Designing a helical minibinder against hemerythrin

The target was a hemerythrin from Betaproteobacteria, and the binder was a 63-residue protein that faced it with two helices.

Target sequence: MRKNTTLVIWQDSYALGLEEIDHQHKMLFDIMNRLWVAILDHAEGRRLANILEDLERYTVLHFTEEETFMRSIDYPDFDGHVAYHRKFVRKLMEEKEAAHAGRTVSLELIHFLRDWLVNHILVEDKRYAAQFRSEKRSSSLLGRFFARLR

Starting binder: NVEEKIEFRFMAYIRINILERMLKEVEERKKSGKASKEEIKELDKLEKILKREIKEAKNAIKQ

Co-folded model of the target and the binder:
């Protein structure tokens, strides 16, 4: 029995240097790995839907905190970044509803979600983090404050 | 269409809850007396952002 039970592994290259945000990205990876294992185990739609709901709720939490951070630094491309967030949450909602209706979660879907999240971190999140760092505030209270939300 | 409105409101309530938790933490940090003058300015800005976002999110639910 040699199952690859890990869809996504945290890499240091994913770090933005914002402790709370980086932690939340790791938590998202953990939830996605739970979904992956459930798919490999041919879990029933109810179990899949429950994990998708966990992913959806944590994603909304994470995006809310991230968007608040971006507003606090006056990030110029805030609207564009938020649009990506809203599209992803909408996709999660649709897949949760499909799972509730008894449809299986395909391997194509879980690979899409992983690829989207990793690319979003490496491209879009790195952009706002780089702007924050260039303003020489990377170790400021804002960074430490967002580390205290759990 | 009705289902979409229900899910939108559900997501908005989650978002409001998170924003209110952050606002509480900002208020507690300001009251602690441990923040420097510069840190208080950062907290004041964040407080204004959070209060505005909460108000807008609650108004959006009504529509």
């Amino acid at each position: 029995m040699r199952k690859n039970t890990t869809l996504v592994i945290w890499q240091d290259s994913y770090a933005l240097g914002l402790e709370e945000i980086d932690h939340q990205h790791k938590m998202l990876f953990d939830i996605m790995n739970r979904l992956w294992v459930a798919i490999l185990d041919h879990a029933e739609g109810r179990r899949l839907a429950n994990i998708l709901e966990d992913l959806e709720r944590y994603t909304v939490l994470h995006f809310t905190e991230e968007e608040t951070f971006m507003r606090s630094i006056d990030y110029p491309d805030f609207d564009g970044h938020v649009a990506y967030h809203r599209k992803f949450v909408r996709k999660l909602m649709e897949e949760k509803e499909a799972a509730h209706a008894g449809r299986t979660v395909s391997l194509e879907l879980i690979h899409f979600l992983r690829d989207w999240l990793v690319n979003h971190i490496l491209v879009e999140d790195k952009r706002y983090a780089a702007q924050f760092r260039s303003e020489k505030r990377s170790s400021s209270l804002l960074g430490r404050f967002f580390a205290r939300l759990r | 269409n009705v289902e979409e409105k229900i899910e939108f409101r559900f997501m908005a309530y989650i978002r409001i809850n998170i924003l209110e938790r952050m606002l509480k933490e900002v208020e507690e940090r300001k009251k602690s007396g441990k923040a420097s003058k510069e840190e208080i300015k950062e907290l004041d800005k964040l407080e204004k952002i959070l209060k505005r976002e909460i108000k807008e999110a609650k108004n959006a639910i009504k529509q």

The site was largely helical. It included a mixed polar and nonpolar stretch from target E56 to D74, a patch around target M93, and a leucine- and phenylalanine-rich segment from target L141 to L149. All structures and outcomes here were computed, and no affinity was measured. Each variant was built on, and compared with, the best design so far, called the reference. Changes always refer to binder residues.

Variant 1. For R15→E + I18→L + R29→K, predicted binding was much lower. In the starting binder, R15 had rested on target T64, and I18 on target L61, T64 and E65, while R29 lay near the like-charged target R144 and R148. The variant had no reliable docked position, so the loss could not be traced to any one change.

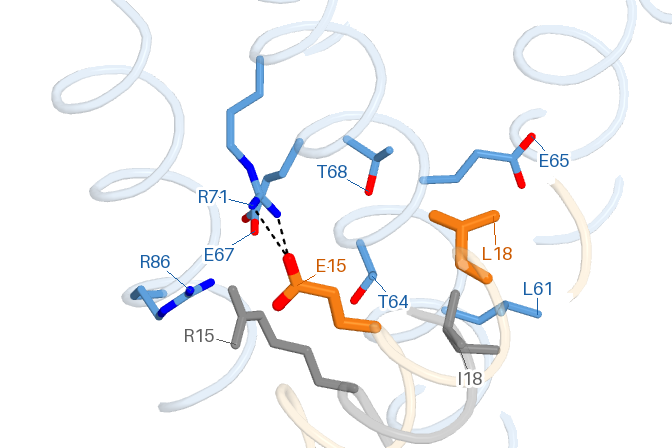
The I18→L and R15→E changes near target L61, T64, E65 and R86, with old side chains gray, new ones orange and target residues blue. Only one of the repeated predictions is pictured each time, with dashes for its possible hydrogen bonds; the discussion ignores those that don't recur across predictions.

Variant 2. The modelled interaction of R21→K + E42→G + L46→A was far weaker than that of the reference. Binder R21 had made no lasting contact, but E42 had touched target L141 and L46 had touched target F145. No dependable complex emerged. Glycine and alanine offer little surface to such large nonpolar partners, which may explain the result.

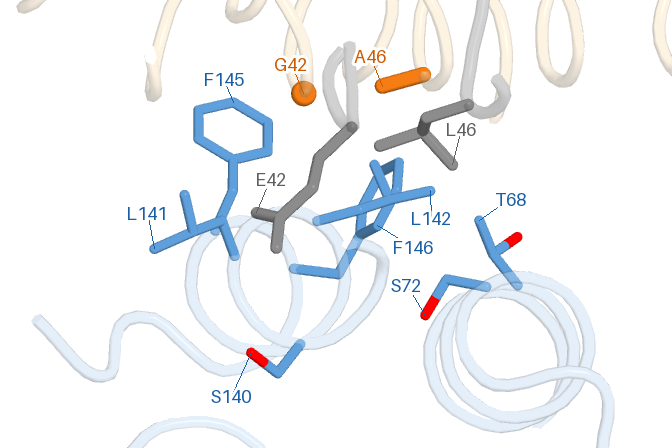
The L46→A and E42→G changes near target L141, L142 and F145.

Variant 3. The M11→L + I14→M + E39→G variant gained predicted affinity and became the reference. Binder L11 kept methionine's contact with target E56 but not V60, and M14 lay on target R57 and V60, as isoleucine had. G39 gave up a salt bridge to target R144 and only grazed target L141. These contacts did not account for the gain.

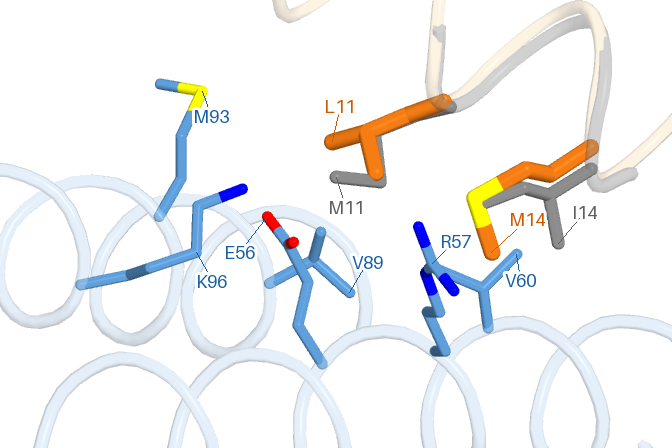
The M11→L and I14→M changes near target E56, R57 and V60.

Variant 4. E7→Y + F8→M + L11→M + E42→P was predicted to bind less well than the reference. Binder Y7 stayed on target M93 but lost the salt bridge to target K96. M8 lacked phenylalanine's contacts with target R90 and M93, and M11 traded target E56 for V60. P42 touched target S138 in place of hydrogen bonds to the backbone of target L141 and L142. Losses at both ends of the site probably added up.

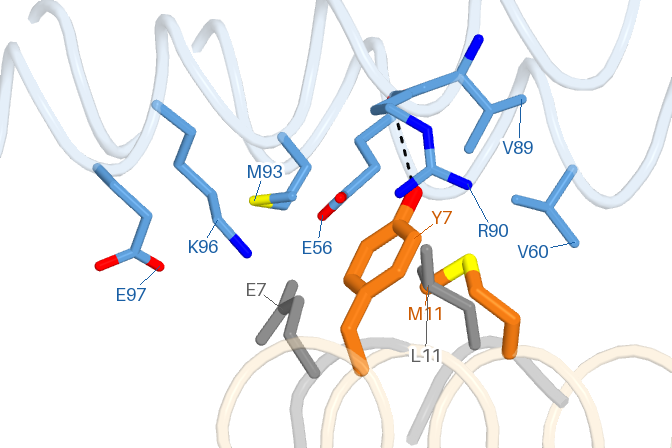
The E7→Y and L11→M changes near target E56, V60, M93 and K96.

Variant 5. With G39→W + E53→Y, computed binding was much weaker. Binder W39 reached target L141 and F145. Y53 hydrogen-bonded to target E67 and still lay against target R71, though without glutamate's salt bridge. Elsewhere, binder F8 left target M93 and binder R15 left target T64, suggesting that the bulky rings made their contacts at the expense of the existing fit.

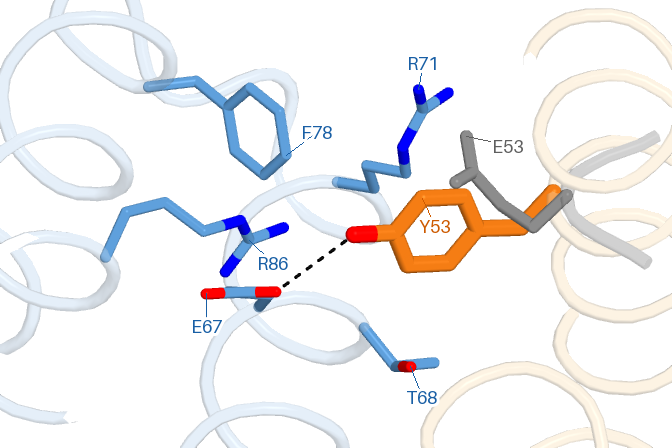
The E53→Y change near target E67, T68 and R71.

Variant 6. For E7→W + K45→I + E53→Q, predicted binding fell sharply. The original side chains had formed salt bridges with target K96, D74 and R71, respectively, and none of the replacements carried a charge. Removing these pairings together, while adding a large ring, may have been too much, but the docking was too uncertain to tell.

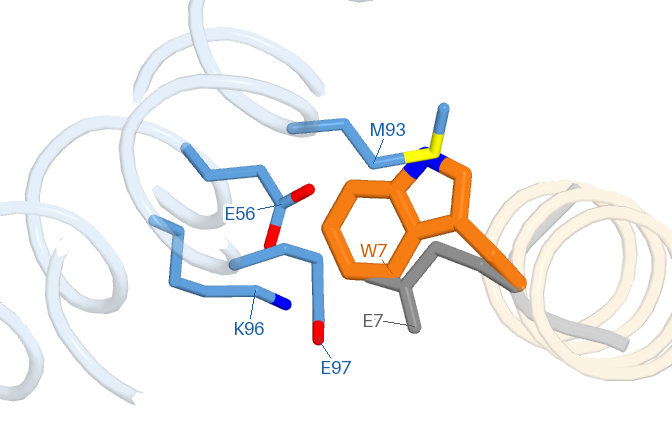
The E7→W change near target M93, K96 and E97, with the variant laid onto the earlier design's pose.

Variant 7. The modelled interaction of F10→L + R29→Q + E53→Y lost strength against the reference. Binder position 10 lost a marginal contact with target R57, while Q29 lay on target F145 and R148 without arginine's like charge. As in variant 5, Y53 bonded to target E67 and binder R15 left target T64. The repetition suggested that tyrosine at 53 disturbed the middle of the interface.

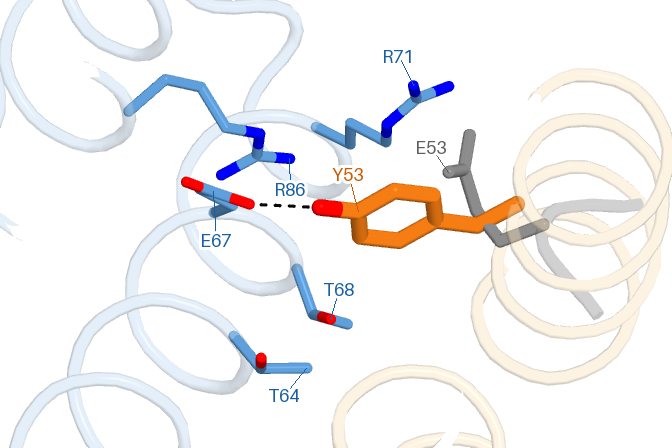
The E53→Y change near target T64, E67 and R71.

Variant 8. The E7→Q + F8→M + E42→V + E53→L variant gained predicted affinity and was carried forward. Binder E7 had paired with target K96 but sat near the acidic target E56 and E97. Neutral Q7 hydrogen-bonded to that lysine and touched target M93 and E97, plausibly relieving repulsion. M8 retained target R90 and M93, and V42 exchanged backbone hydrogen bonds for nonpolar contact with target L141. L53 lay on target T68 and R71, so the salt bridge there was dispensable in this combination. No single change could be credited.

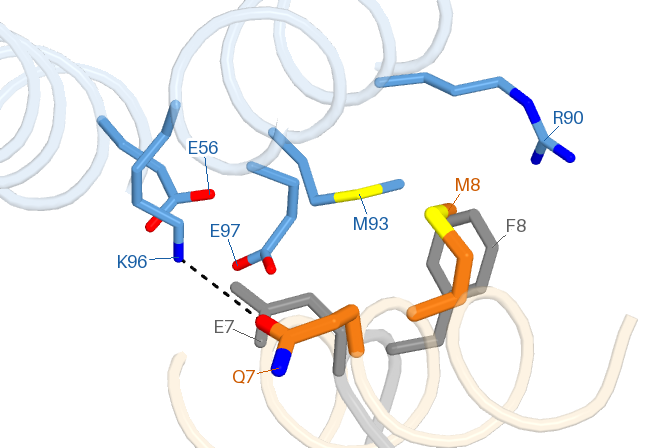
The E7→Q and F8→M changes near target R90, M93, K96 and E97.

Variant 9. L19→T + R29→I + I49→E was expected to be a far poorer binder than the reference. The shorter binder T19 scarcely reached target T64, and I29 kept target F145 but lost R148. E49 only brushed target R71, whereas isoleucine had covered target R71 and S72. The binder shifted, and its E4 lost a salt bridge to target R90. Thinner packing on both helices was a likely cause.

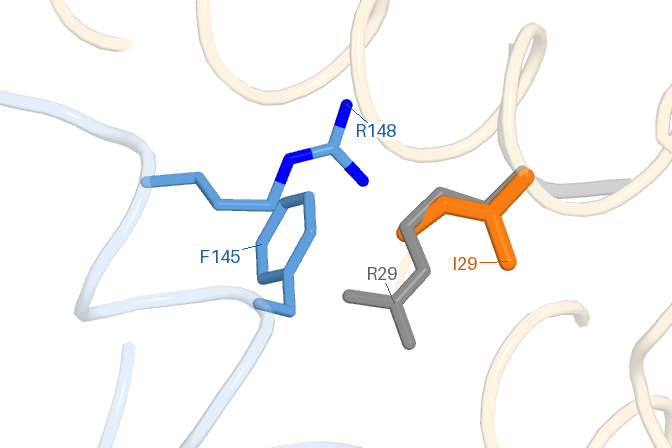
The R29→I change near target F145 and R148, with the old binder laid onto the new pose.

Variant 10. With Q7→K + R52→W + E56→Y, computed binding was far below that of the reference, and no credible docked position was found. Binder R52 and E56 had been only loosely associated with target R71. Lysine at binder position 7 replaced a hydrogen-bond partner of target K96 with a like charge, one possible source of the loss alongside the new rings.

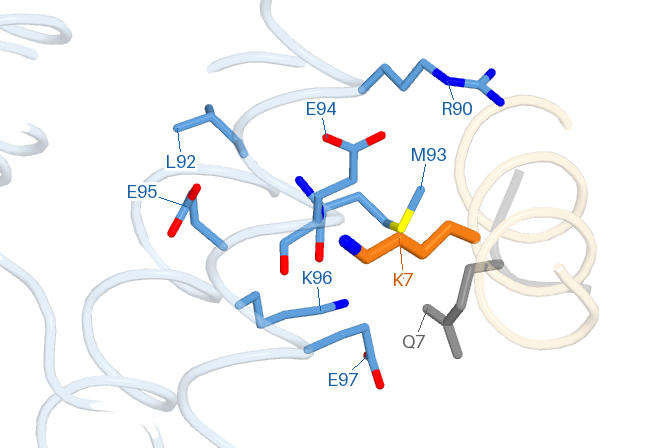
The Q7→K change near target M93, K96 and E97, with the variant laid onto the earlier design's pose.

Variant 11. For R15→H + L43→W + L46→Y + R52→Q, predicted binding was much lower. Binder R15 had touched target T64 and R86 and paired with target E67, L43 and L46 had met target F145, and R52 had been near target R71. The binder moved, and none of the new side chains held a stable contact. The aromatic rings may have been too large for spaces that leucine had filled.

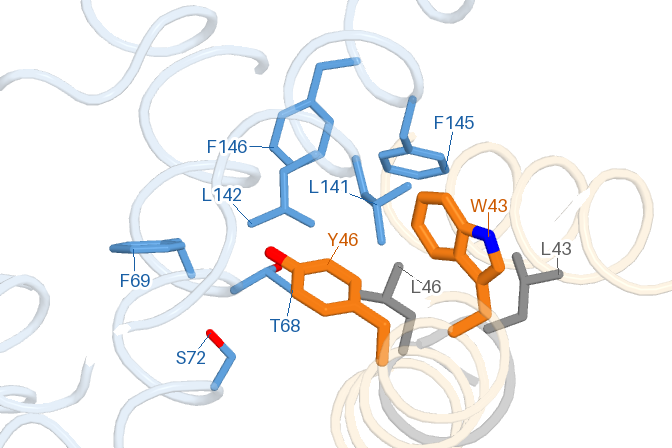
The L46→Y and L43→W changes near target L142, F145 and F146.

Variant 12. The modelled interaction of E25→V + R29→Y + L53→Q roughly matched the reference, which was retained. Binder V25 still touched target L149, and Y29 kept target R148 but not F145. Q53 preserved leucine's contacts and added a hydrogen bond to target T68, while binder E56 paired with target R71. Position 53 thus appeared to tolerate a polar side chain of moderate size.

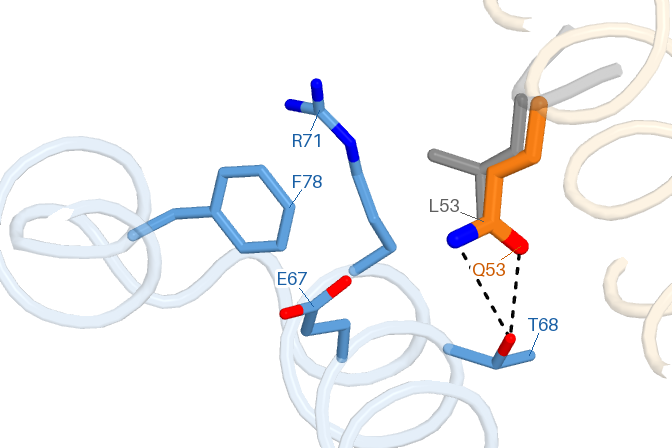
The L53→Q change near target T68 and R71.

Variant 13. The M22→L + R29→Q + I49→V + L50→I variant kept about the same predicted affinity and was not adopted. Binder L22 added target L149 to methionine's contacts with target E65 and T68. Meanwhile, Q29 lost target R148, V49 lost target S72, and I50 drew back from target T68. Small gains and losses may have cancelled in this largely conservative set.

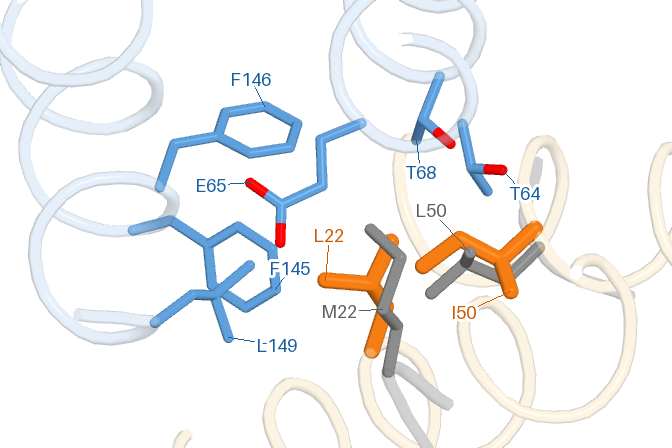
The M22→L and L50→I changes near target E65, T68 and L149.

Variant 14. E4→P + L50→Y was predicted to bind far less well than the reference. Binder Y50 touched target T68, as leucine had, but P4 lost glutamate's salt bridge to target R90 and its contact with target M93. Binder Q7 and M8 also lost target E97 and M93, respectively. Proline may have unsettled this end of the first helix, although crowding by the tyrosine could not be excluded.

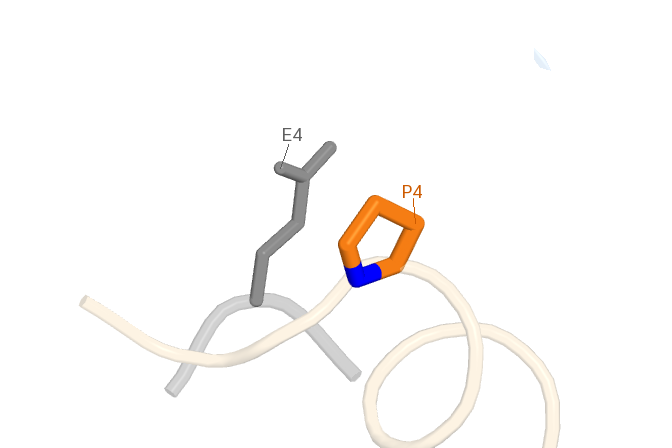
The E4→P change, with the old binder laid onto the new pose and no target residue close enough to be drawn.

Variant 15. With E25→Q + V26→P + E38→L + E56→Q, computed binding weakened greatly. Binder Q25 lost target L149, and Q56 lost a faint contact with target R71. P26 remained on target F145, and L38 made fuller contact with target L141. Proline cannot donate a backbone hydrogen bond, so it may have distorted the helix, consistent with binder R29 leaving target R148.

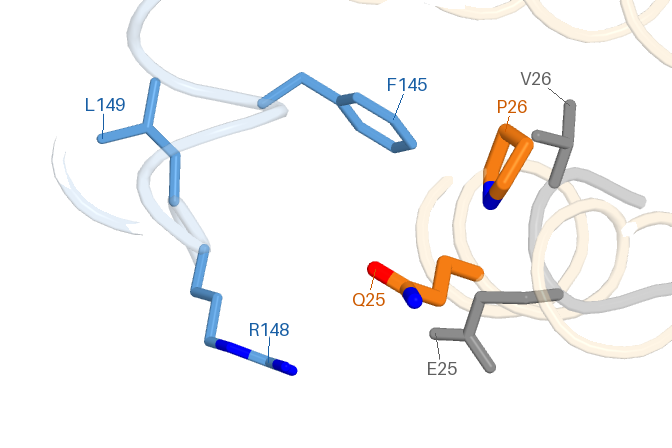
The E25→Q and V26→P changes near target F145, R148 and L149.

Variant 16. For I49→V + E56→D, predicted binding was higher, and this variant became the reference. Binder V49 kept isoleucine's contacts with target R71 and S72, while D56 made no stable contact. Elsewhere, binder M22 reached target F146, E25 paired with target R148, and R52 no longer sat close to the like-charged target R71, though binder L43 left target F145. The shorter side chains perhaps let the helices settle better. Valine had also appeared in variant 13 without a net gain, so it could not be credited alone.

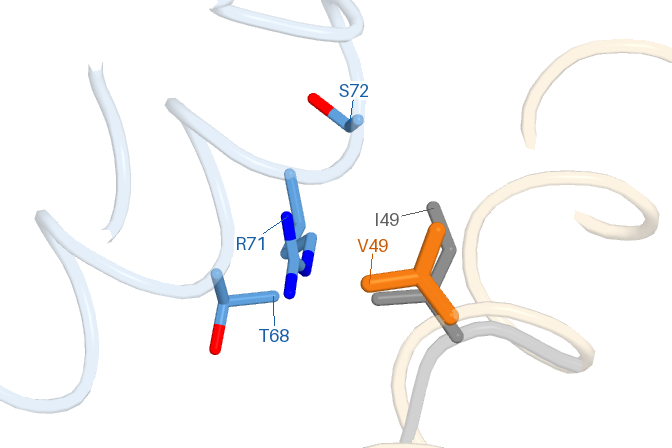
The I49→V change near target T68, R71 and S72.

Variant 17. The modelled interaction of L11→F + L19→F + E38→K was far weaker than that of the reference. Binder F11 added target V60 and V89 to leucine's contacts, F19 stayed on target T64, and K38 lost a slight contact with target L141. However, binder Q7 lost its hydrogen bond to target K96, and M8 left target M93. Added bulk again seemed to displace neighboring contacts.

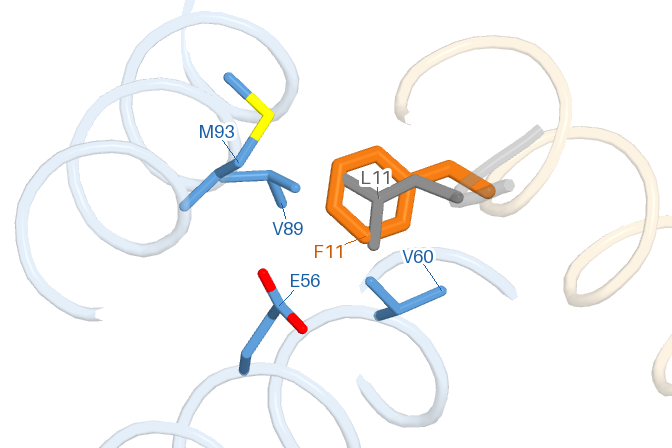
The L11→F change near target E56, V60, V89 and M93.

Variant 18. The E4→D + Q7→Y + M8→E + V42→A variant lost much of its predicted affinity. Binder D4 kept the salt bridge to target R90 but lost target M93. Y7 abandoned target K96 and E97 and hydrogen-bonded to the backbone of target R86 and R90. E8 made no lasting contact, and A42 barely reached target L141, where valine had covered L141 and L142. The new hydrogen bonds apparently did not repay the lost packing.

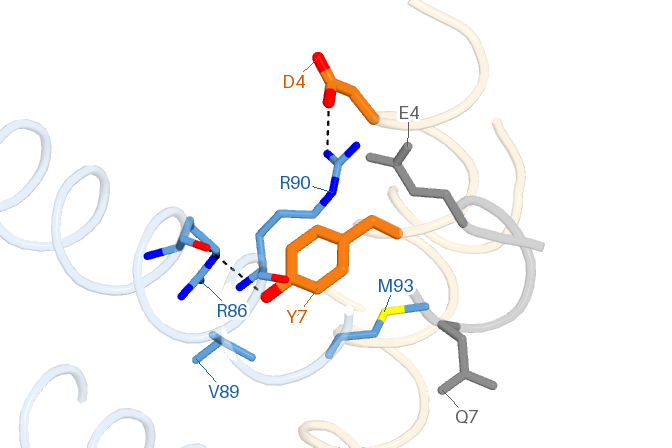
The Q7→Y and E4→D changes near target R86, V89, R90 and M93, with the old binder laid onto the new pose.

The best design was variant 16, which also carried the changes of variants 3 and 8. It had a confidently modelled interface and was predicted to bind far better than the starting binder.

Final binder: NVEEKIQMRFLAYMRINILERMLKEVEERKKSGKASKEGIKVLDKLEKVLKRLIKDAKNAIKQ

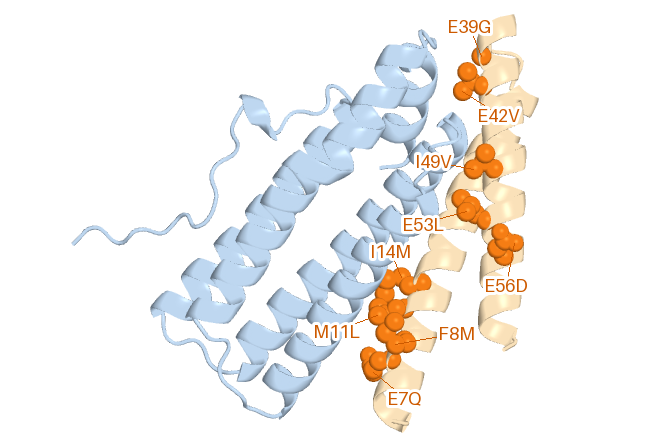
The whole final complex, with the target pale blue, the binder pale orange and side chains that differ from the start shown as orange spheres.

The predictions favored medium-sized, mostly aliphatic side chains along both helices, although every preference was inferred from changes made in groups. Around target R90, M93 and K96, the favored binder offered an acidic E4, a neutral hydrogen-bonding Q7, and nonpolar M8 and L11. Binder M14, R15, I18, L19 and M22 covered the target stretch from R57 to T68. Binder M22, V26, V42 and L46 met the nonpolar target segment from L141 to L149, where binder E25 paired with target R148. Along target T68 to D74, the predictions favored valine at binder position 49, leucine at 50, leucine or glutamine at 53, and lysine at 45 opposite the aspartate. Position 29 appeared comparatively tolerant.

The predictions disfavored sets that introduced aromatic rings at binder positions 7, 11, 19, 43, 46, 50 or 53, or proline at 4, 26 or 42. The same held for sets that replaced R15, put lysine at 7 or glutamate at 49, or shrank 42 or 46 to alanine or glycine. Preserving the fit across the whole site was generally favored over gaining extra contacts at one position.